Engineer: The target is a Microbacterium protein annotated as polyketide cyclase / dehydrase and lipid transport.

Target sequence: MSEPSADPPVGIPVDSGAGGDDGVAIRVARSGGIAGMTRRWSVQPSGGEAAHWIVLVEQCPWDEKVPRDTGADRYSWRIEVRIRRERHEQVIPEEHLLGPWRALVDAVQEADAGTTRI

Starting nanobody, numbered sequentially: QVQLQESGGGLVQAGGSLRLSCAASGNISSINVMGWYRQAPGKEREFVAAISVSGYTKYADSVKGRFTISRDNAKNTVYLQMNSLKPEDTAVYYCASNPMSYWGQGTQVTVSS

Co-folded model of the target and the binder:
């Protein structure tokens, strides 16, 4: 019986997924605002960690048309996802980053904050 | 920090049913997805089922039609109803959350023929 821990359970994530198509990669970029700056977050869960991330991705309406009704100095969000060999991308104006899009972005930001400081 | 506590495992004959529960506590406002993984001795851990806060569900192909995941948001508890159990469902079942930041201790399910 594997012991659960504060860290993810046993899996050999790093080298088994290196350079391959076997995982999930999610990148989020926020661009614009008054300064015109871009900030980025990402997560690359390996093997057994991917399924919950796939739930967050699949609940998003990737096929729906997103309005382009953004004003000056507003942020725009680019969300890029790779699941195995499939890729999805959507650009979401700040005022439309709601529901499943907000949930996905928040999860990526939280996970990235936990991994970017070693 | 989120704590997850599984319950409901046990021994059951093939064709029988069990219901697993996973109760979450701690910083529950941060929970977005909860679900189940299982690991049999000598095998890799595999996904079973997951449910989001909004109710979106996903199942492994091996359990579709037999297992049902559900969520009681008021109790912050996720249930896995397992019907038509087979010996190959024997494993330790782990609850996981956020998406994979938190894990329970596991509960043993044993299906005898």
């Amino acid at each position: 019986m594997s012991e659960p821990s504060a860290d993810p359970p046993v899996g050999i994530p790093v080298d088994s997924g290196a350079g391959g198509d076997d995982g999930v990669a999610i990148r989020v970029a926020r661009s614009g605002g008054i300064a015109g700056m871009t900030r980025r977050w990402s997560v690359q869960p390996s093997g057994g960690e991917a399924a919950h991330w796939i739930v967050l991705v699949e609940q998003c309406p990737w096929d729906e048309k997103v309005p382009r009704d953004t004003g000056a100095d507003r942020y725009s969000w680019r969300i890029e996802v790779r699941i195995r060999r499939e890729r999805h991308e959507q650009v979401i104006p700040e005022e439309h980053l709601l529901g499943p899009w907000r949930a996905l972005v928040d999860a990526v930001q939280e996970a990235d904050a936990g991994t970017t400081r070693i | 920090q989120v704590q997850l506590q599984e319950s409901g495992g046990g021994l059951v004959q093939a064709g029988g049913s069990l219901r697993l529960s996973c109760a979450a506590s701690g910083n529950i406002s941060s929970i977005n997805v909860m679900g189940w993984y299982r690991q049999a001795p000598g095998k890799e851990r595999e996904f079973v089922a997951a449910i989001s806060v909004s109710g979106y569900t996903k199942y492994a192909d091996s359990v579709k039609g037999r297992f049902t995941i559900s969520r009681d948001n008021a109790k912050n508890t996720v249930y896995l109803q397992m019907n038509s159990l087979k010996p190959e469902d024997t494993a330790v079942y782990y609850c996981a959350s956020n998406p994979m930041s938190y894990w329970g201790q596991g509960t043993q399910v044993t299906v005898s023929s």

Analyst: Every structure and binding effect here is computed, not measured.

Engineer: The first variant carries binder mutations N32A, A96E and S97A. N32 in CDR1 rests on target L56; in CDR3, A96 makes a backbone hydrogen bond to target H52, which S97 grazes. Is this harmful or helpful to the complex?

Analyst: Very harmful, by prediction, with no reliable pose. Glutamate may be unwelcome near the target's acidic E49, but the mutations cannot be separated.

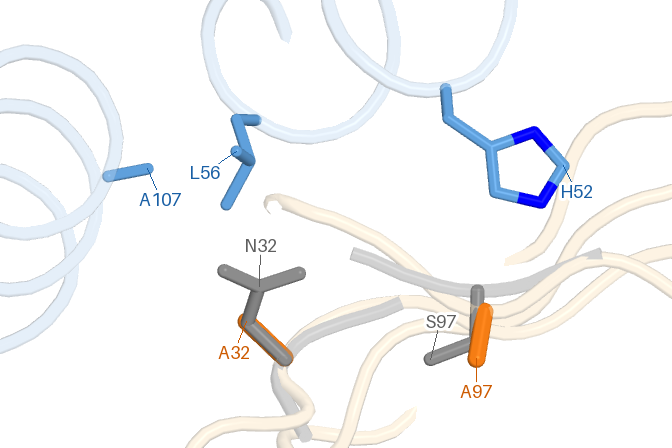
N32A and S97A by target H52, L56 and A107, with old side chains gray, new ones orange and target residues blue. Throughout, dashed lines are the polar contacts of just the one model drawn; the text follows the consensus of the predictions, so the two can differ.

Engineer: Would G35L with M100S hurt binding? G35 in CDR1 hydrogen-bonds through its backbone to target H52, and M100 in CDR3 lies against target E49 and H52.

Analyst: No, it should help, and this becomes the best design so far. In a shifted pose, leucine covers target A51 and H52. That packing may outweigh the loss of binder A96's hydrogen bond and position 100's contacts.

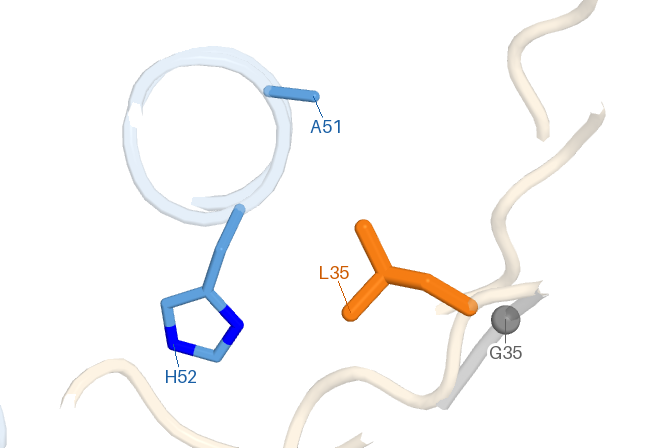
G35L by target A51 and H52.

Engineer: Could N98L and S101A in CDR3 weaken the interaction? N98 touches target H52, and S101 hydrogen-bonds to target E49.

Analyst: Yes, they likely weaken it greatly, leaving no dependable pose. Alanine lacks the hydroxyl for that bond, which may contribute.

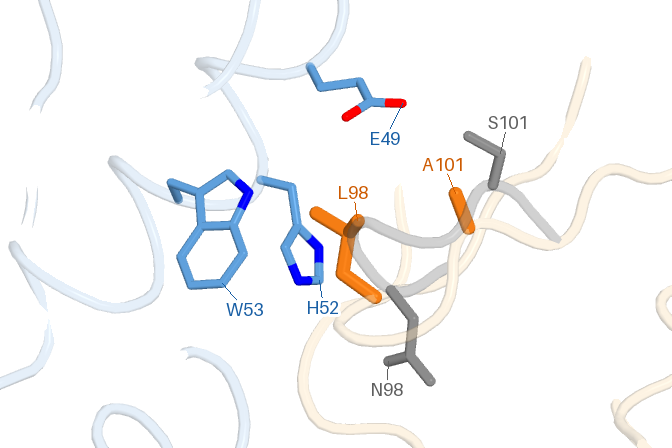
N98L and S101A by target E49, H52 and W53.

Engineer: Could S52N and N98S cost the binder some grip? S52 in CDR2 hydrogen-bonds to target Q59, while N98 meets target H52.

Analyst: Yes, the predicted grip loosens sharply, and placement becomes uncertain. Asparagine may be too long to reproduce serine's bond, though either mutation could be responsible.

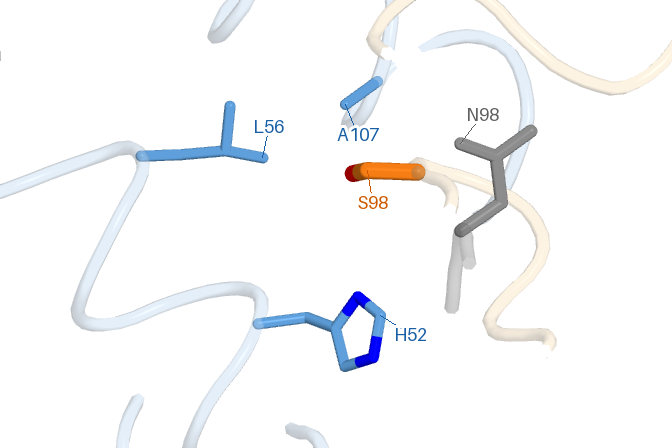
N98S by target H52, L56 and A107.

Engineer: Describe the change in predicted affinity from K58R, A96H and N98I. K58 in CDR2 touches target V55 and forms a salt bridge with target E58. A96 now has no stable contact, and N98 meets target H52.

Analyst: Predicted affinity falls steeply, without a trustworthy pose. Arginine keeps the charge, so its shape or crowding in CDR3 may be the trouble.

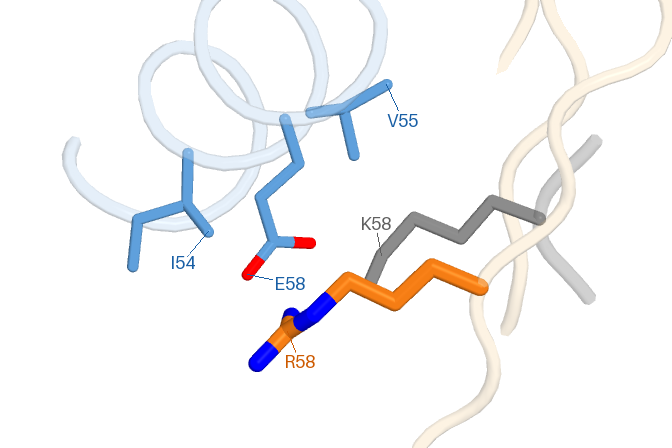
K58R by target I54, V55 and E58.

Engineer: Is the S54H, P99Q variant worth pursuing? S54 in CDR2 hydrogen-bonds to target Q59; P99 in CDR3 has no lasting contact.

Analyst: No, it is predicted to bind far worse, with no clear pose. Histidine may disrupt the bond, and removing proline may loosen the loop.

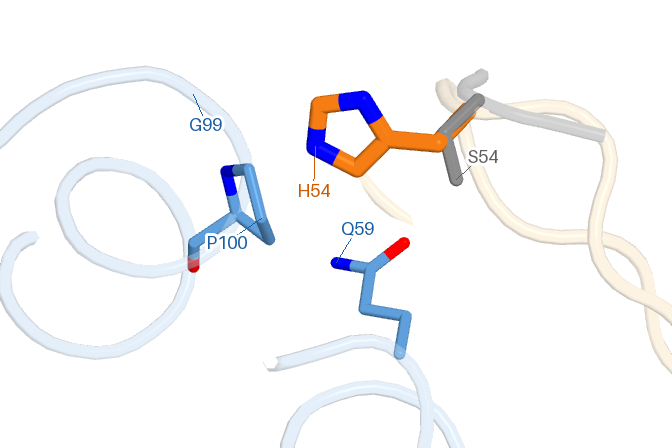
S54H by target Q59, G99 and P100.

Engineer: Are L35I, Y56H and P99D harmful or helpful? L35 covers target A51 and H52. Y56 in CDR2 lies along target V55, E58 and Q59, hydrogen-bonding to that glutamate. P99 has no regular partner.

Analyst: Very harmful in the prediction, which finds no convincing pose. The smaller histidine may not replace tyrosine's reach across the target helix.

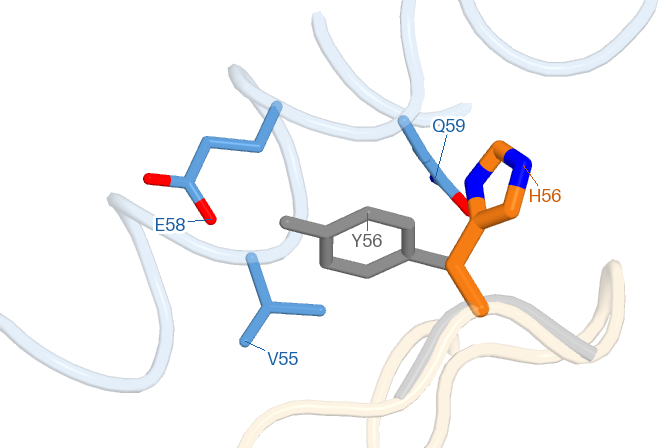
Y56H by target V55, E58 and Q59.

Engineer: Would V33R, A50P and S101R hurt how the binder sticks? V33 in CDR1 sits on target V55 and L56, A50 in CDR2 brushes target V55, and S101 bonds to target E49.

Analyst: Yes, they're predicted to hurt badly, and the pose is unresolved. Arginine plausibly suits that hydrophobic patch poorly, while proline could distort the binder's strand.

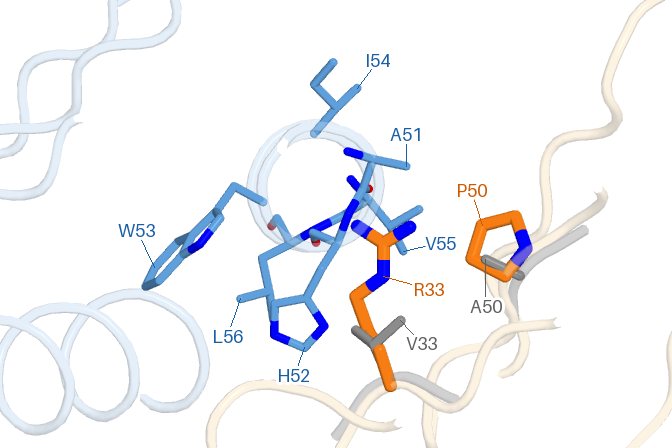
V33R and A50P by target A51 through L56.

Engineer: Could L35G with N98L weaken the interaction? Both old residues touch target H52, and L35 also reaches target A51.

Analyst: Yes, likely by a lot. The pose shifts, G35 recovers its backbone bond to target H52, and L98 contacts target H52, W53 and L56. Losing the packing at position 35 may matter, but these contacts don't readily explain the drop.

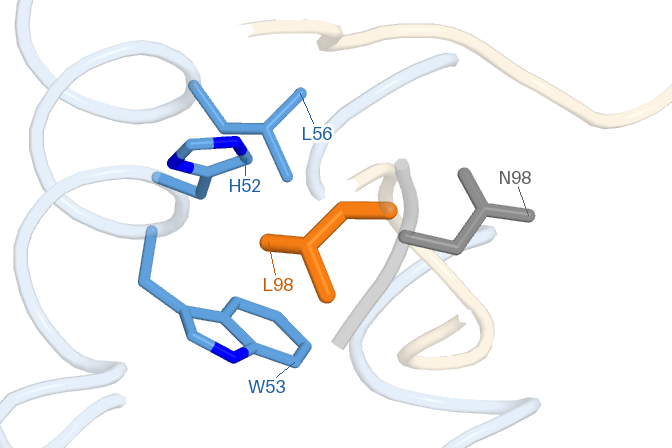
N98L by target H52, W53 and L56.

Engineer: Could S29G, L35G and A96H cost some grip? S29 in CDR1 and A96 lack stable contacts, while L35 covers target A51 and H52.

Analyst: No, the modelled grip tightens greatly, making this the best design so far. H96 lies against target E49 and H52. G35 only skims target H52, but binder F47 and A50 now meet it, and binder Y37 packs against target G48. A96H fared badly earlier with L35 present, so glycine may make room for histidine, although the accompanying mutations differ too.

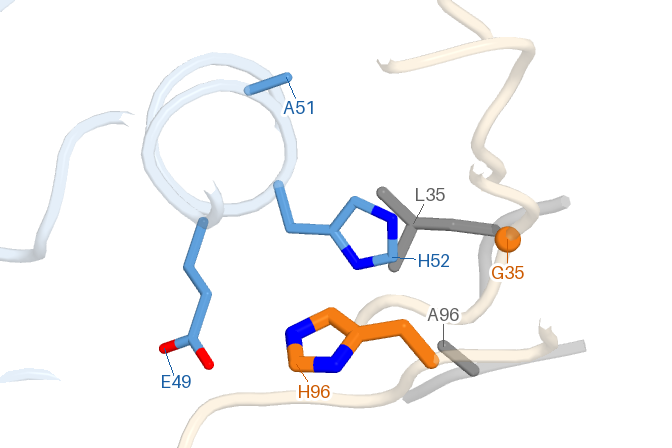
L35G and A96H by target E49, A51 and H52.

Engineer: How does predicted affinity change with V33I, A50K and S54R? V33 touches target H52, V55 and L56, A50 meets target H52, and S54 bonds to target Q59.

Analyst: Predicted affinity drops sharply, with no credible pose. All three side chains grow, possibly overfilling a close fit.

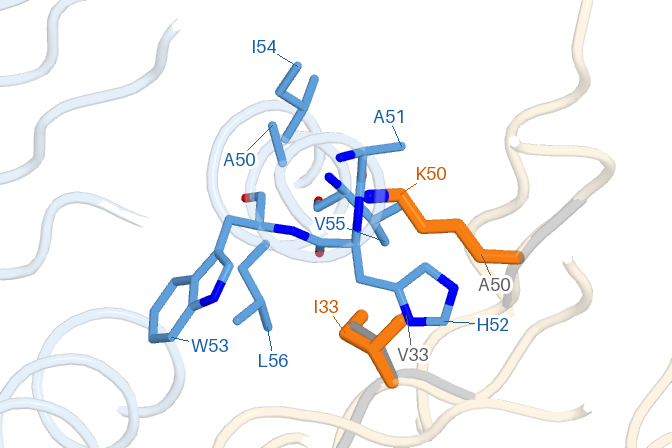
Binder mutations V33I and A50K by target A50 through L56.

Engineer: Is the K58L, H96A variant worth pursuing? K58 lies on target I54 and V55 and pairs with target E58; H96 contacts target E49 and H52.

Analyst: No, it should bind far worse. L58 touches target A51, I54 and V55 but cannot form the salt bridge, and A96 offers only a backbone bond to target H52. Binder N32 gains contacts with target Q59 and A103, yet binder F47 leaves target H52, and binder P99 and S100 leave target E110. Losing the charge, the ring or both could explain it.

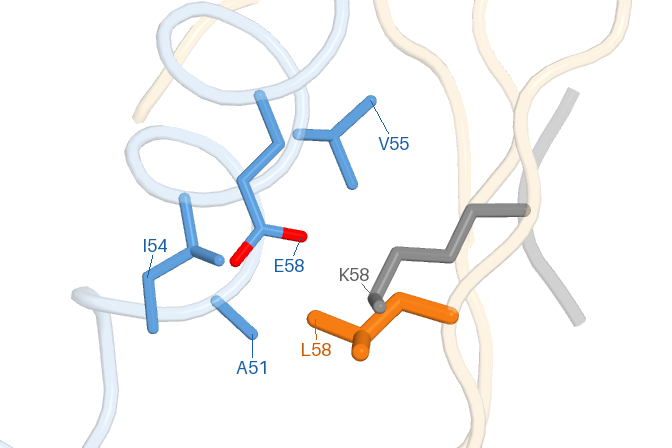
K58L by target A51, I54, V55 and E58.

Engineer: Are M34N and P99L harmful or helpful? M34 in CDR1 grazes target H52, and P99 now nestles against target W53, A107 and E110.

Analyst: They are predicted to be very harmful, with no settled pose. Position 34 usually faces a nanobody's core, so asparagine may disturb the fold, while leucine may reshape CDR3.

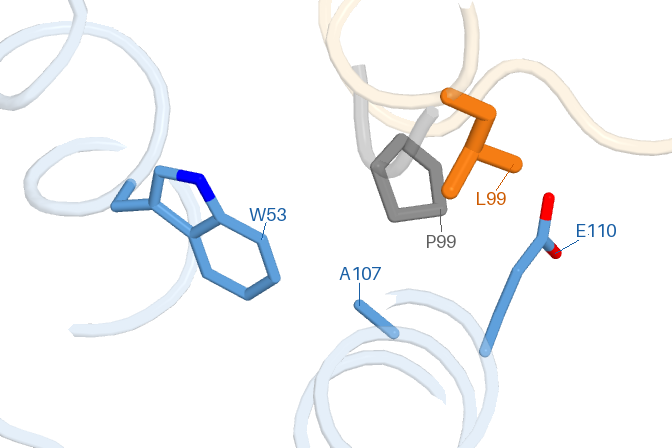
P99L by target W53, A107 and E110.

Engineer: Would M34Q and H96K hurt binding? M34 only brushes target H52, whereas H96 rests on target E49 and H52.

Analyst: Yes, they're expected to hurt severely, and no reliable pose emerges. Despite the nearby acid, flexible lysine may substitute poorly for a flat ring. Replacing methionine could also be responsible.

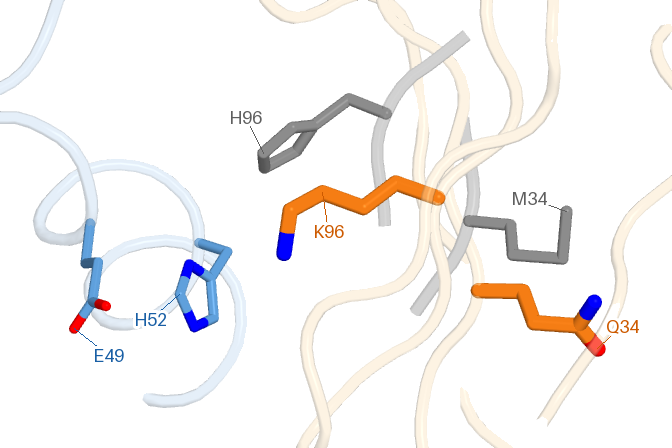
H96K and M34Q by target E49 and H52.

Engineer: Could I28T and N98I weaken the interaction? I28 in CDR1 has no persistent contact, and N98 touches target H52.

Analyst: Unlikely; they should strengthen it, and this becomes the best design so far. I98 spans target H52, W53 and L56, binder S30 gains a hydrogen bond to target E110, and T28 stays unengaged. Hydrophobic packing may help, but earlier variants with isoleucine or leucine at 98 did poorly, so any benefit seems to depend on the surrounding residues.

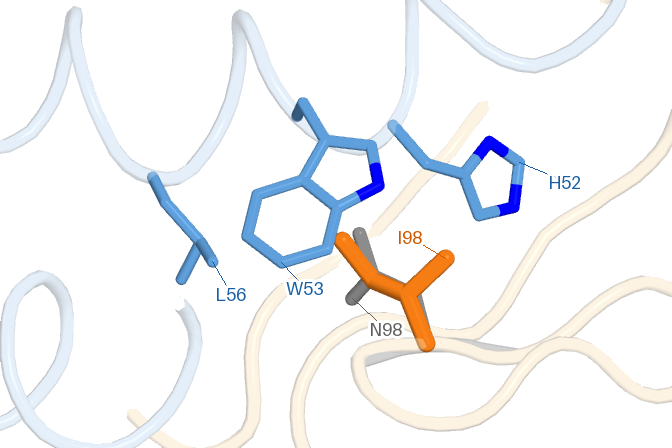
N98I by target H52, W53 and L56.

Engineer: Could G35S and S54N cost some grip? G35's backbone bonds to target H52, and S54 bonds to target Q59.

Analyst: Yes, the computed grip loosens greatly, although both new residues touch and hydrogen-bond to those same partners. The pose shifts: binder N32 gains target A103 and A107, and binder Y37 bonds to target H52. However, binder F47 and A50 lose that histidine, and binder S30 loses target E110. The added bulk may displace a better fit.

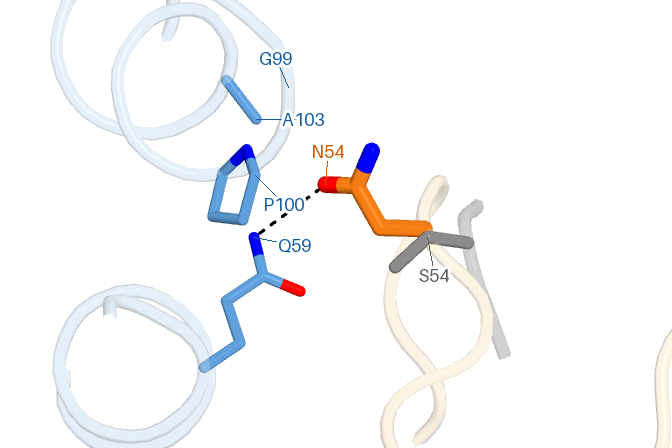
S54N by target Q59, G99, P100 and A103.

Engineer: Describe the change in predicted affinity from K58Y and I98P. K58 touches target I54 and V55 and pairs with target E58; I98 covers target H52, W53 and L56.

Analyst: Predicted affinity falls a long way, leaving the pose uncertain. Tyrosine cannot supply the salt bridge, and proline may bend CDR3 unfavorably.

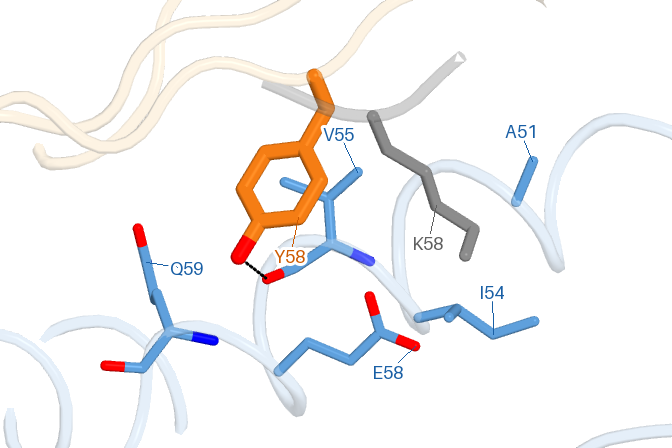
K58Y by target A51, I54, V55, E58 and Q59.

Engineer: Which design is best overall?

Analyst: The one carrying I28T, S29G, A96H, N98I and M100S, with glycine restored at 35. It is predicted to bind far better than the start, with a confidently modelled interface.

Its sequence: QVQLQESGGGLVQAGGSLRLSCAASGNTGSINVMGWYRQAPGKEREFVAAISVSGYTKYADSVKGRFTISRDNAKNTVYLQMNSLKPEDTAVYYCHSIPSSYWGQGTQVTVSS

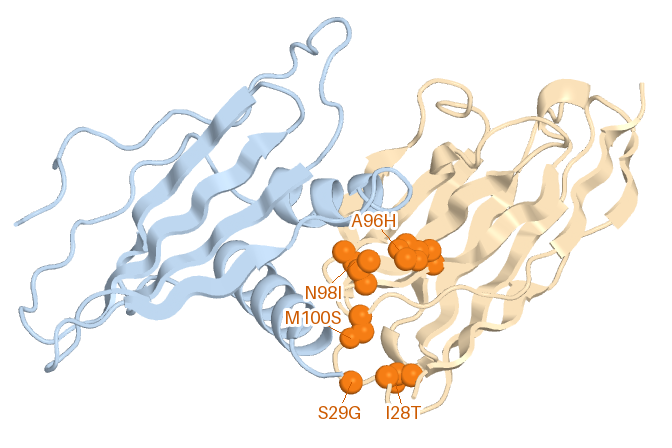
The final complex, with the target pale blue, the binder pale orange and side chains that differ from the start as orange spheres.

Engineer: What does this target want from a binder?

Analyst: The predictions favor enclosing target H52 with the rings of binder H96 and framework Y37 and F47, with small binder residues G35 and A50 apparently leaving room. Nonpolar binder V33, I98 and P99 cover the helical patch of target W53, V55, L56 and A107.

Around that center, they favor polar partners: binder K58 and Y56 for target E58, short serines at 52 and 54 for target Q59, binder S101 and W103 for target E49, and binder S30 and S100 for target E110.

They disfavor enlarging the CDR2 serines, placing charges at binder positions 33, 50 or 96, and replacing binder M34, K58 or P99. Every variant combines mutations, so each of these single-position preferences remains an inference.